# Editing a minibinder against shikimate kinase

The starting design was an 87-residue, three-helix minibinder lying against shikimate kinase from Cytophagales.

Target sequence: MKIYLIGMPGSGKTTLGREVAAHLAMEFVDLDEKIEAREQKSIPEIFSQHGEPYFRQVESALLHEWAASAKSFVMATGGGAPCFFDGIQAINATGISIFLDESIDELVKRTEKKSGRPLLQTADETELRNRLTTIRQNRLPVYQKASVVLQKADLQAVLKALRM

Starting binder sequence: MSEYKPYKGFSEHMAVLNALFDYFLDKLNEDPDLKARRIAAKALIKIYNKYLKRGELTEEEIKEFKADIRIMKKAIKELEKEEKEEQ

Predicted starting complex, target first:
């Protein structure tokens, strides 16, 4: 059984993915961590040394490798992983995708709360909102191909959608 | 064999910017280690500054890179305060 969490950065893919994996006694996989382990470099270093096209090739290769394996897992994907090299097709062919469809307002709120104090002045918050809106617009056609779409997702919502 | 295809309407530099910002926000929001969040933000700022120094960015791209740096610097400052308060 393969469960993939997809969605915008800060939507809770890693946090919720760990909870789901623990509840179902499944392996939890963070795709970005697997990329860094394979490359023996942080993702920022990969971009600095090799650029985005290389990063997307490594990301796609690992995503396809995990998808083709006999393993069961819950995977948190990077925000762009489904969008390149037909990643969403590989995901949906091998498992169940769950799009964590959080609003821009909620993503901004989470970003500000994680610092423990207001992180952003109004102008910087507006820049963040515009940036996330543009990114989401480009990715939404791919995210909407998910098997399941959830808003304000928690463990119970995921289990209910999986009928477990 | 599929080819790499950037998002429509994004330059190569904007594609890099968006990918690194994804990484930053996921680290900031989901990594439980405050020190790891701060280290990641500092590493990203160094990389953004390398792009700014190359002189290959448009005026609009420069604005976006600098906006991200401002956000990351504020996050670092708040994380340093939070780290001290947890001692």
């Amino acid at each position: 059984m393969k469960i993939y969490l997809i969605g915008m950065p800060g939507s809770g893919k890693t946090t919720l993915g760990r909870e789901v994996a623990a509840h179902l006694a499944m392996e939890f996989v963070d795709l970005d961590e697997k990329i860094e382990a394979r490359e023996q470099k942080s993702i920022p270093e990969i971009f600095s040394q090799h650029g985005e096209p290389y990063f997307r090739q490594v990301e796609s290769a690992l995503l396809h490798e995990w998808a083709a394996s006999a393993k069961s897992f819950v995977m948190a994907t990077g925000g762009g992983a489904p969008c390149f090299f037909d990643g969403i097709q590989a995901i949906n062919a091998t498992g169940i995708s769950i799009f964590l469809d959080e609003s821009i307002d909620e993503l901004v709120k989470r970003t500000e709360k994680k610092s423990g104090r207001p992180l952003l002045q109004t102008a910087d918050e507006t820049e963040l909102r515009n940036r996330l809106t543009t990114i989401r617009q480009n990715r939404l056609p791919v995210y909407q191909k998910a098997s399941v779409v959830l808003q304000k997702a928690d463990l119970q919502a995921v289990l209910k959608a999986l009928r477990m | 064999m599929s080819e790499y295809k950037p998002y429509k309407g994004f330059s190569e530099h904007m594609a890099v910017l968006n990918a690194l910002f994804d990484y930053f926000l996921d680290k900031l929001n989901e990594d439980p280690d405050l020190k790891a969040r701060r280290i990641a933000a500092k590493a990203l700022i160094k990389i953004y500054n390398k792009y700014l120094k190359r002189g290959e960015l448009t005026e609009e791209e420069i604005k976006e890179f600098k906006a991200d740096i401002r956000i990351m610097k504020k996050a670092i400052k708040e994380l340093e305060k939070e780290e001290k308060e947890e001692q």

Helix 1 supplied most of the interface, reaching the target's Phe47, Arg131 and Pro9–Thr15 stretch. The binder's N-terminal loop lay against target Phe84, helix 2 touched target Pro44, and helix 3 formed salt bridges with target Asp124 and Arg131.

All structures and binding outcomes here were computed, and none was measured experimentally. Each variant was compared with the parent sequence, the best design up to that point. Edited residues belong to the binder, and the partners they touch belong to the target.

## Y4F and L17V

Tyr4, in the N-terminal loop, hydrogen-bonded to Glu52 and lay against Pro53, Arg56, Phe84 and Phe85. Leu17, in helix 1, rested on Arg131. Predicted affinity was lower. Phe4 kept only Phe84, and Val17 hardly reached Arg131. The missing hydroxyl may have unseated the ring, although the shorter valine could also have contributed.

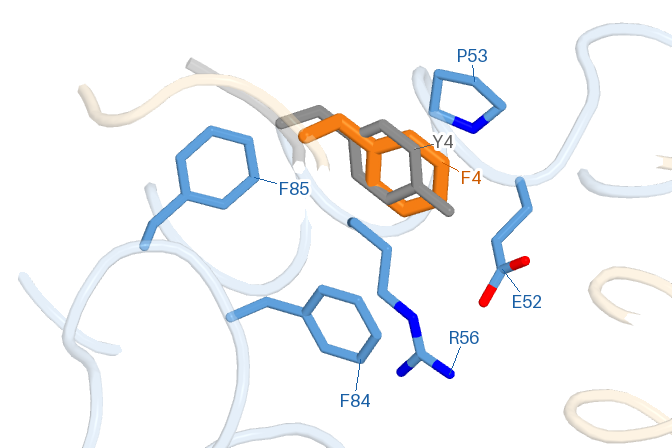
Y4F beside Glu52, Arg56 and Phe84, with the old side chain gray, the new one orange and target residues blue. Here and below, any dashes link polar atoms that lie close in one sampled model; only those that persist from model to model count as bonds in the text.

## A19S and D26S

In helix 1, Ala19 touched Phe47, while Asp26 paired with Lys13 and hydrogen-bonded to the Gly10 backbone, close to the like-charged Asp32. Predicted affinity was essentially unchanged, and the parent stayed. Ser19 added hydrogen bonds to Glu52 and Arg56, whereas Ser26 gave up the aspartate's polar contacts. Gain and loss may have cancelled.

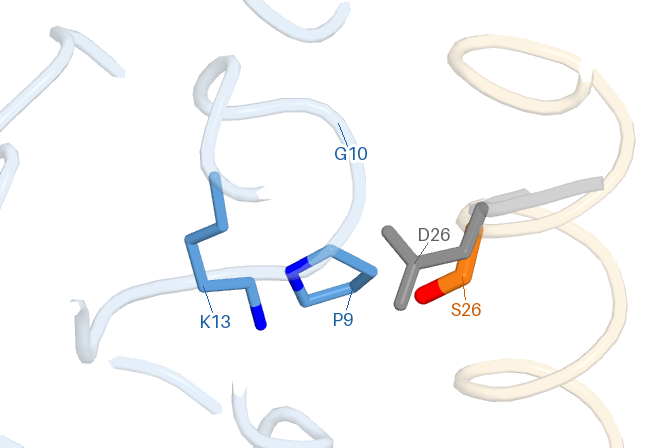
D26S beside the target's Pro9, Gly10 and Lys13.

## L44F and E64D

Leu44, in helix 2, sat on the target's Pro44. Glu64, in helix 3, formed a salt bridge with Arg131 near Glu127. The pair was computed to be strongly unfavorable. Phe44 still touched the proline, while Asp64 lost the bridge but remained near Glu127. Uncompensated repulsion or the bulkier ring could have been responsible.

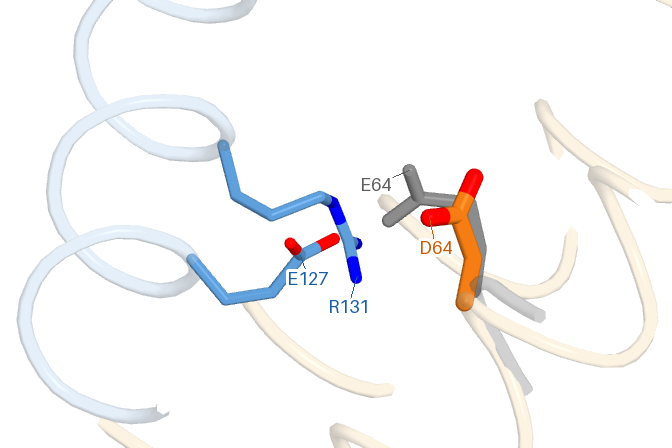
E64D with the target's Glu127 and Arg131.

## D22N and D68L

Both aspartates made salt bridges, Asp22 in helix 1 with Arg139 and Asp68 in helix 3 with Arg131. Replacing them was predicted to impair binding. Asn22 still touched Pro9 and Leu68 lay against Arg131, but neutral side chains probably could not replace the lost charge pairing.

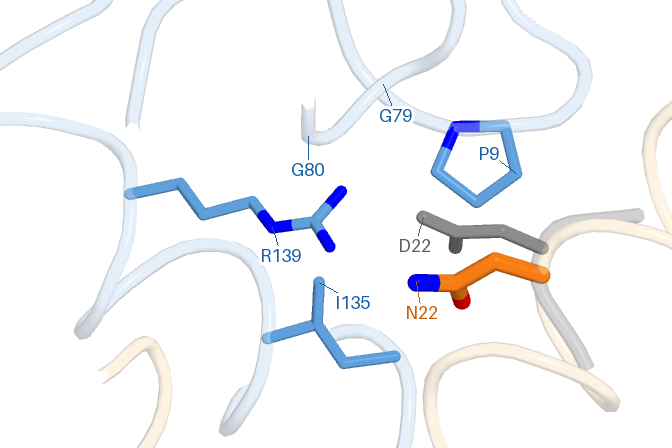
D22N near the target's Pro9, Gly80 and Arg139.

## E3L and K63N

Glu3, in the loop, grazed Phe85, and Lys63, in helix 3, grazed Glu127. This variant had lower predicted affinity. Leu3 remained marginal and Asn63 found no lasting partner, which explained little. The effect may have been indirect, since binder Glu64 and Arg70 lost their salt bridges.

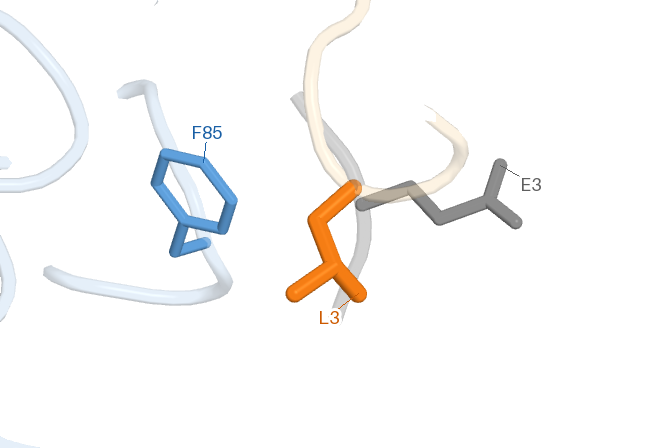
E3L beside the target's Phe85.

## V16L and N29V

In helix 1, Val16 scarcely reached Phe47 and Glu52, while Asn29 touched Gly10 and hydrogen-bonded to Thr111. These edits were predicted to improve binding, and both entered the parent sequence. Leu16 reached Glu52, Val29 fitted against Gly10 and Arg110, and binder Leu28 settled onto Thr111 and Leu119. Better nonpolar packing apparently outweighed the lost hydrogen bonds.

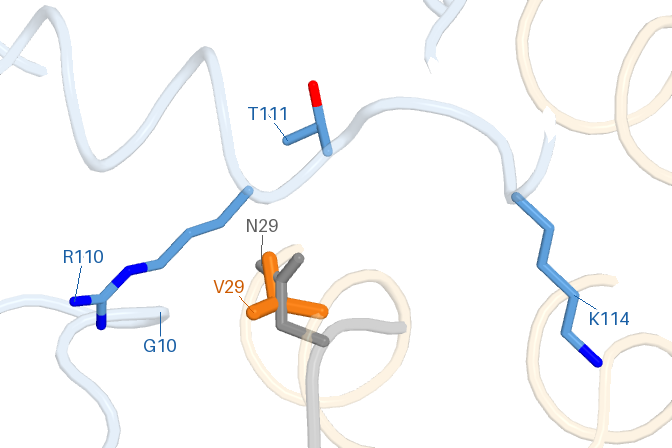
N29V among the target's Gly10, Arg110 and Thr111.

## A19L and A43G

Ala19 rested on Phe47, and Ala43, in helix 2, on Pro44. Predicted affinity was much lower. Leu19 touched Phe47, Glu52 and Arg56, but binder Leu16 lost Glu52, and Gly43 had no stable contact. The leucine may have crowded its site, and glycine tends to destabilize helices.

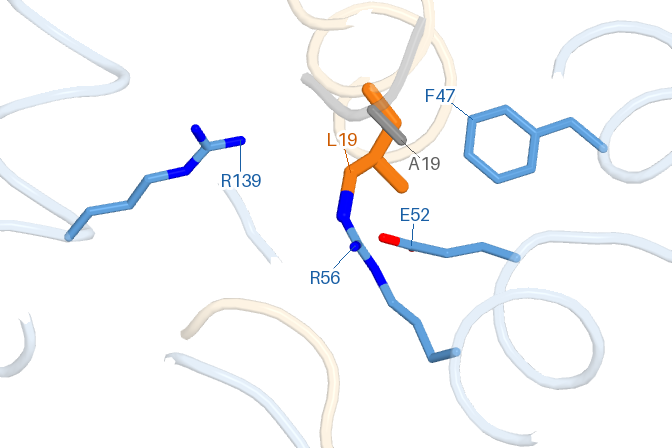
A19L against the target's Phe47, Glu52 and Arg56.

## D26I and L28D

Asp26 touched Pro9 and hydrogen-bonded to the Gly10 backbone, while Leu28, also in helix 1, covered Thr111 and Leu119. The combination was computed to be highly unfavorable. The binder could not be placed reliably, so no new contacts could be read. Plausibly, isoleucine suited a polar site poorly, or aspartate a nonpolar one.

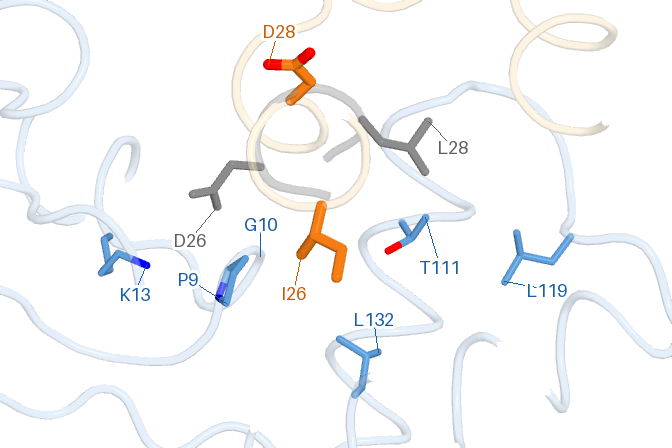
D26I and L28D with the target's Pro9, Gly10, Thr111 and Leu119.

## A19Y and K74V

Ala19 lay against Phe47, and Lys74, in helix 3, paired with Asp124. The edits were predicted to impair binding severely. Tyr19 touched Phe47 and Arg56, and binder Leu16 again lost Glu52. Val74 met Leu120 but could form no salt bridge. Crowding at position 19 was again plausible, though inseparable from the lost charge.

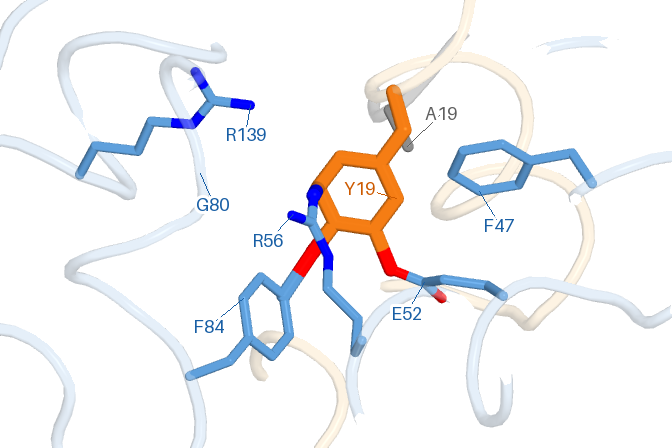
A19Y near the target's Phe47, Glu52 and Arg56.

## F21W and E30K

In helix 1, Phe21 lay on Leu128 and Arg131, while Glu30 hydrogen-bonded to Thr15 and the backbone of Thr14 and Thr15. The variant was computed to be about neutral and was not kept. Trp21 held the same partners. Lys30 lost the hydrogen bonds but paired with the target's Asp30, which perhaps compensated for the charge reversal.

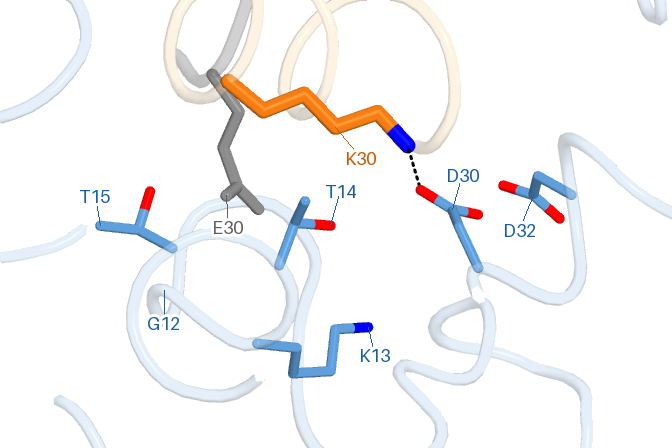
E30K with the target's Thr14, Thr15 and Asp30.

## K8Y and E82Q

Lys8, in the loop, only brushed Asn138. Glu82, late in helix 3, touched Lys113 and hydrogen-bonded to the Lys114 backbone. Predicted affinity fell. Tyr8 stayed peripheral, and Gln82 merely skimmed Ser115 and Leu119, suggesting that a negative charge had helped hold the helix beside those lysines.

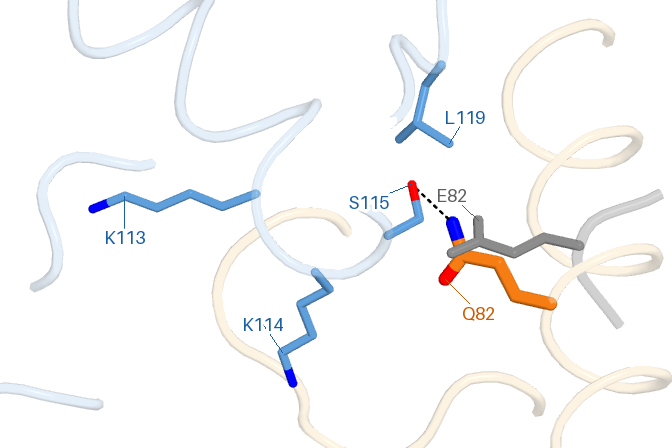
E82Q near the target's Lys113, Lys114, Ser115 and Leu119.

## A15S and K74R

Ala15, in helix 1, barely met Glu52, and Lys74 formed its salt bridge with Asp124. The pair was computed to be favorable and was carried forward. Ser15 hydrogen-bonded to Glu52. Arg74 kept the bridge, lay against Leu120 and hydrogen-bonded to Gln121. Either edit could have helped, since each added a polar contact.

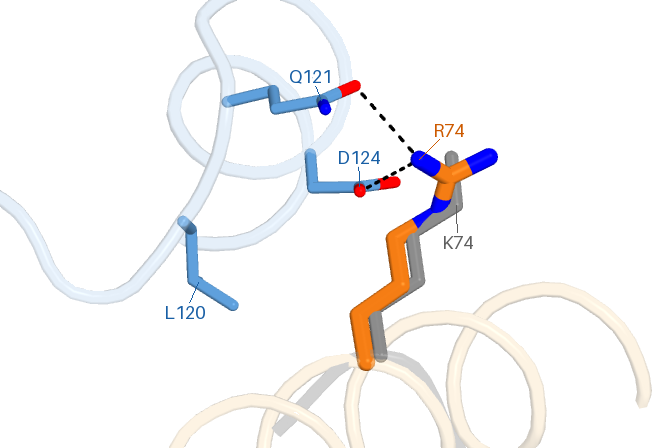
K74R with the target's Leu120, Gln121 and Asp124.

## K50T and E82Q

Lys50, in helix 2, hydrogen-bonded to the Ser48 backbone, and Glu82 lay against Lys113 and Lys114. Predicted affinity was lower than the parent's. Neither Thr50 nor Gln82 held a persistent contact, and binder Leu28 left Thr111 and Leu119. Losing these outer attachments may have loosened the fit.

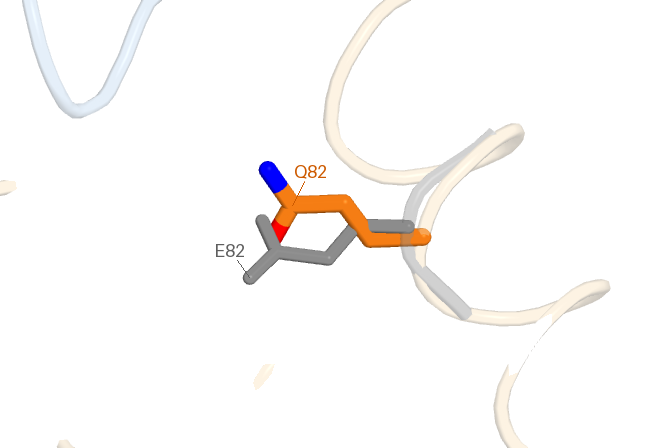
E82Q with the old binder laid onto the new pose and no target residue near enough to draw.

## L28E and E30M

Leu28 covered Thr111 and Leu119, and Glu30 hydrogen-bonded to the backbone from Lys13 to Thr15. The edits were computed to be very unfavorable. Glu28 only grazed Leu119, while Met30 touched Thr14 without hydrogen bonding. As with the earlier aspartate, an acid at position 28 probably suited its nonpolar surroundings poorly, though the methionine may have shared the cost.

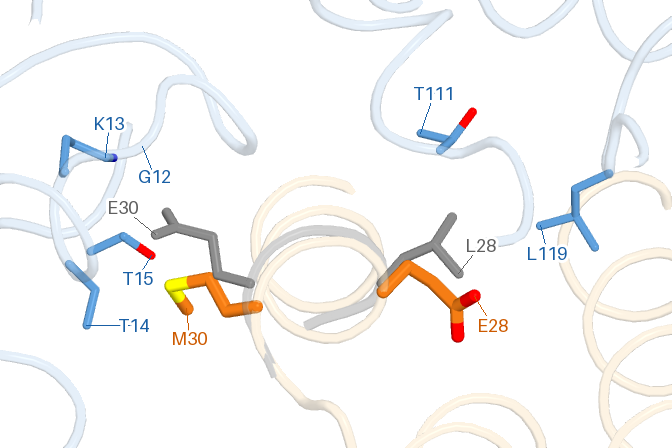
E30M and L28E near the target's Lys13, Thr14, Thr15, Thr111 and Leu119.

## E30F and K50T

Glu30 held the Lys13–Thr15 backbone, and Lys50 that of Ser48. Predicted affinity dropped sharply. Phe30 lay instead against Gly10, Arg110 and Thr111, binder Leu28 lost its packing, and Thr50 again had no steady partner. Unlike lysine, phenylalanine offered no polar substitute for the glutamate's bonds, which may have compounded the loss at position 50.

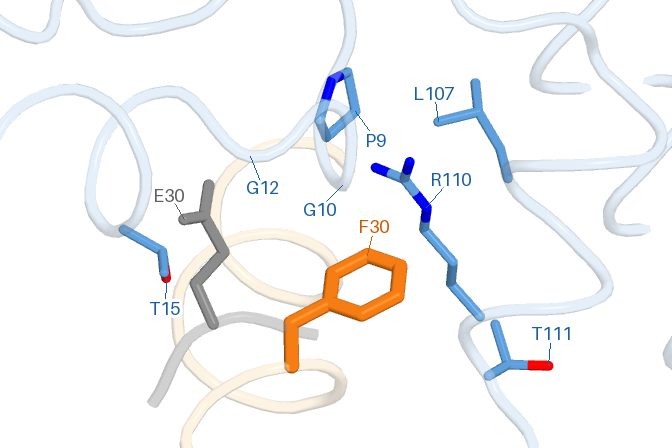
E30F among the target's Gly10, Thr15, Arg110 and Thr111.

## Y7E and E64L

Tyr7, in the loop, touched Cys83, Phe84 and Arg139 and hydrogen-bonded to the Asn138 backbone. Glu64 by then hardly contacted Arg131. Predicted affinity was higher, and both edits joined the parent sequence. Glu7 stayed against Phe84 and formed a salt bridge with Arg139, the likeliest gain. Leu64 remained marginal but, unlike aspartate, removed a negative charge from the vicinity of Glu127.

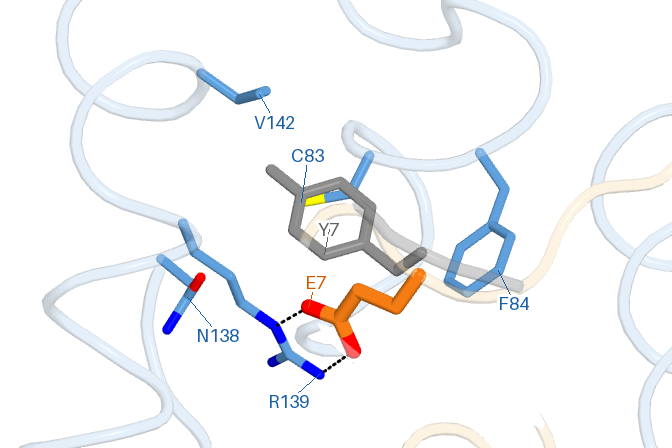
Y7E beside the target's Phe84, Asn138 and Arg139.

## L20M and A43S

Leu20, in helix 1, rested on Phe47, and Ala43 on Pro44. Predicted affinity stayed about level, so the parent was retained. Met20 and Ser43 kept the same partners, suggesting that both sites tolerated substitutes of similar size.

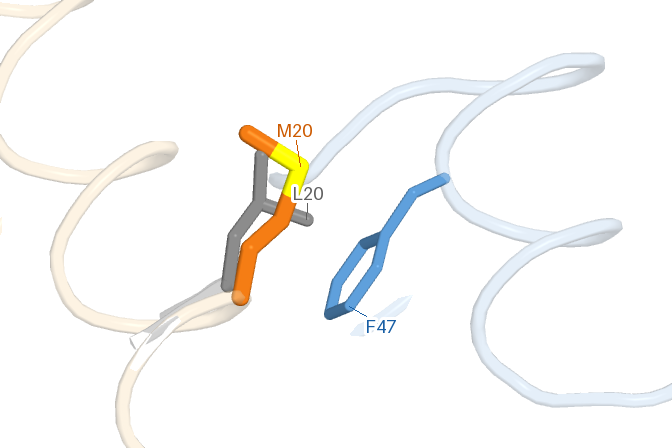
L20M against the target's Phe47.

## Y4Q and A67R

Tyr4 still hydrogen-bonded to Glu52, and Ala67, in helix 3, touched Glu127. These edits were predicted to impair binding. Arg67 gained a salt bridge with Glu127, and Gln4 kept the tyrosine's packing partners but missed Glu52. Phenylalanine had also lost that bond, which pointed to the tyrosine hydroxyl, although neither replacement was tried alone.

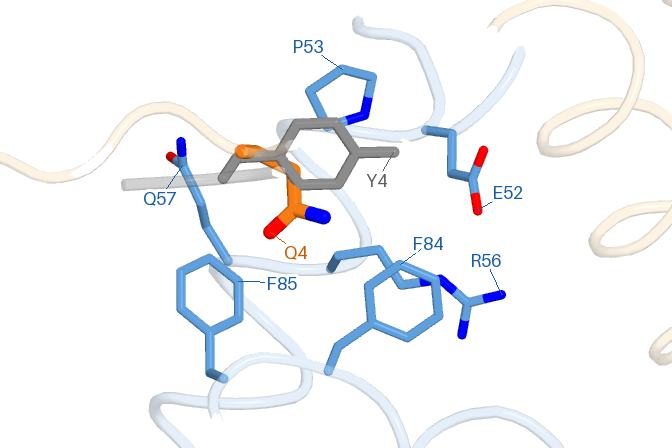
Y4Q among the target's Glu52, Pro53, Arg56, Phe84 and Phe85.

## The final design

The best design carried Y7E, A15S, V16L, N29V, E64L and K74R. Its interface was modelled with confidence, and its predicted affinity was much higher than that of the starting design.

Final binder sequence: MSEYKPEKGFSEHMSLLNALFDYFLDKLVEDPDLKARRIAAKALIKIYNKYLKRGELTEEEIKLFKADIRIMKRAIKELEKEEKEEQ

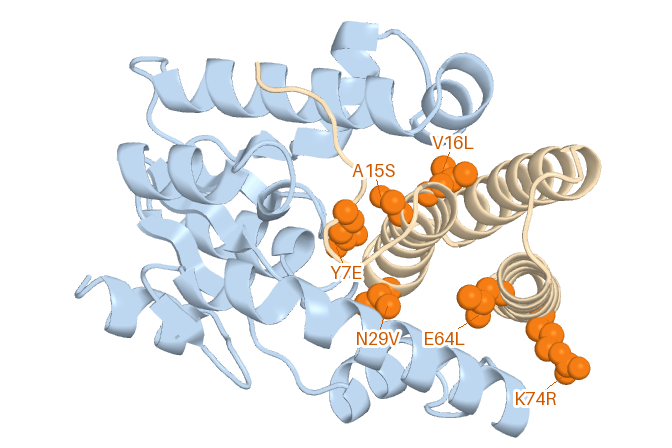
The final complex, with the target pale blue, the binder pale orange and side chains that differ from the start as orange spheres.

## What this target wants from a binder

Because edits came in pairs, each positional preference is an inference. The predictions favored a nonpolar face on helix 1, with Leu16 and Leu20 on the target's Phe47, an aromatic residue at 21 on Leu128, and Leu28 and Val29 around Thr111. Around that face they favored matched polar groups: Tyr4 and Ser15 for the target's Glu52, acids at 7 and 22 for Arg139, Asp68 for Arg131, Lys50 for the Ser48 backbone, Arg74 near Gln121 and Asp124, and Glu82 beside Lys113 and Lys114. Position 30 appeared to need a charged side chain, either glutamate for the Lys13–Thr15 backbone or lysine for the target's Asp30.

The predictions argued against bulk at binder position 19, isoleucine at 26, acids at 28, nonpolar residues at 30, glycine at 43, aspartate at 64 and valine at 74.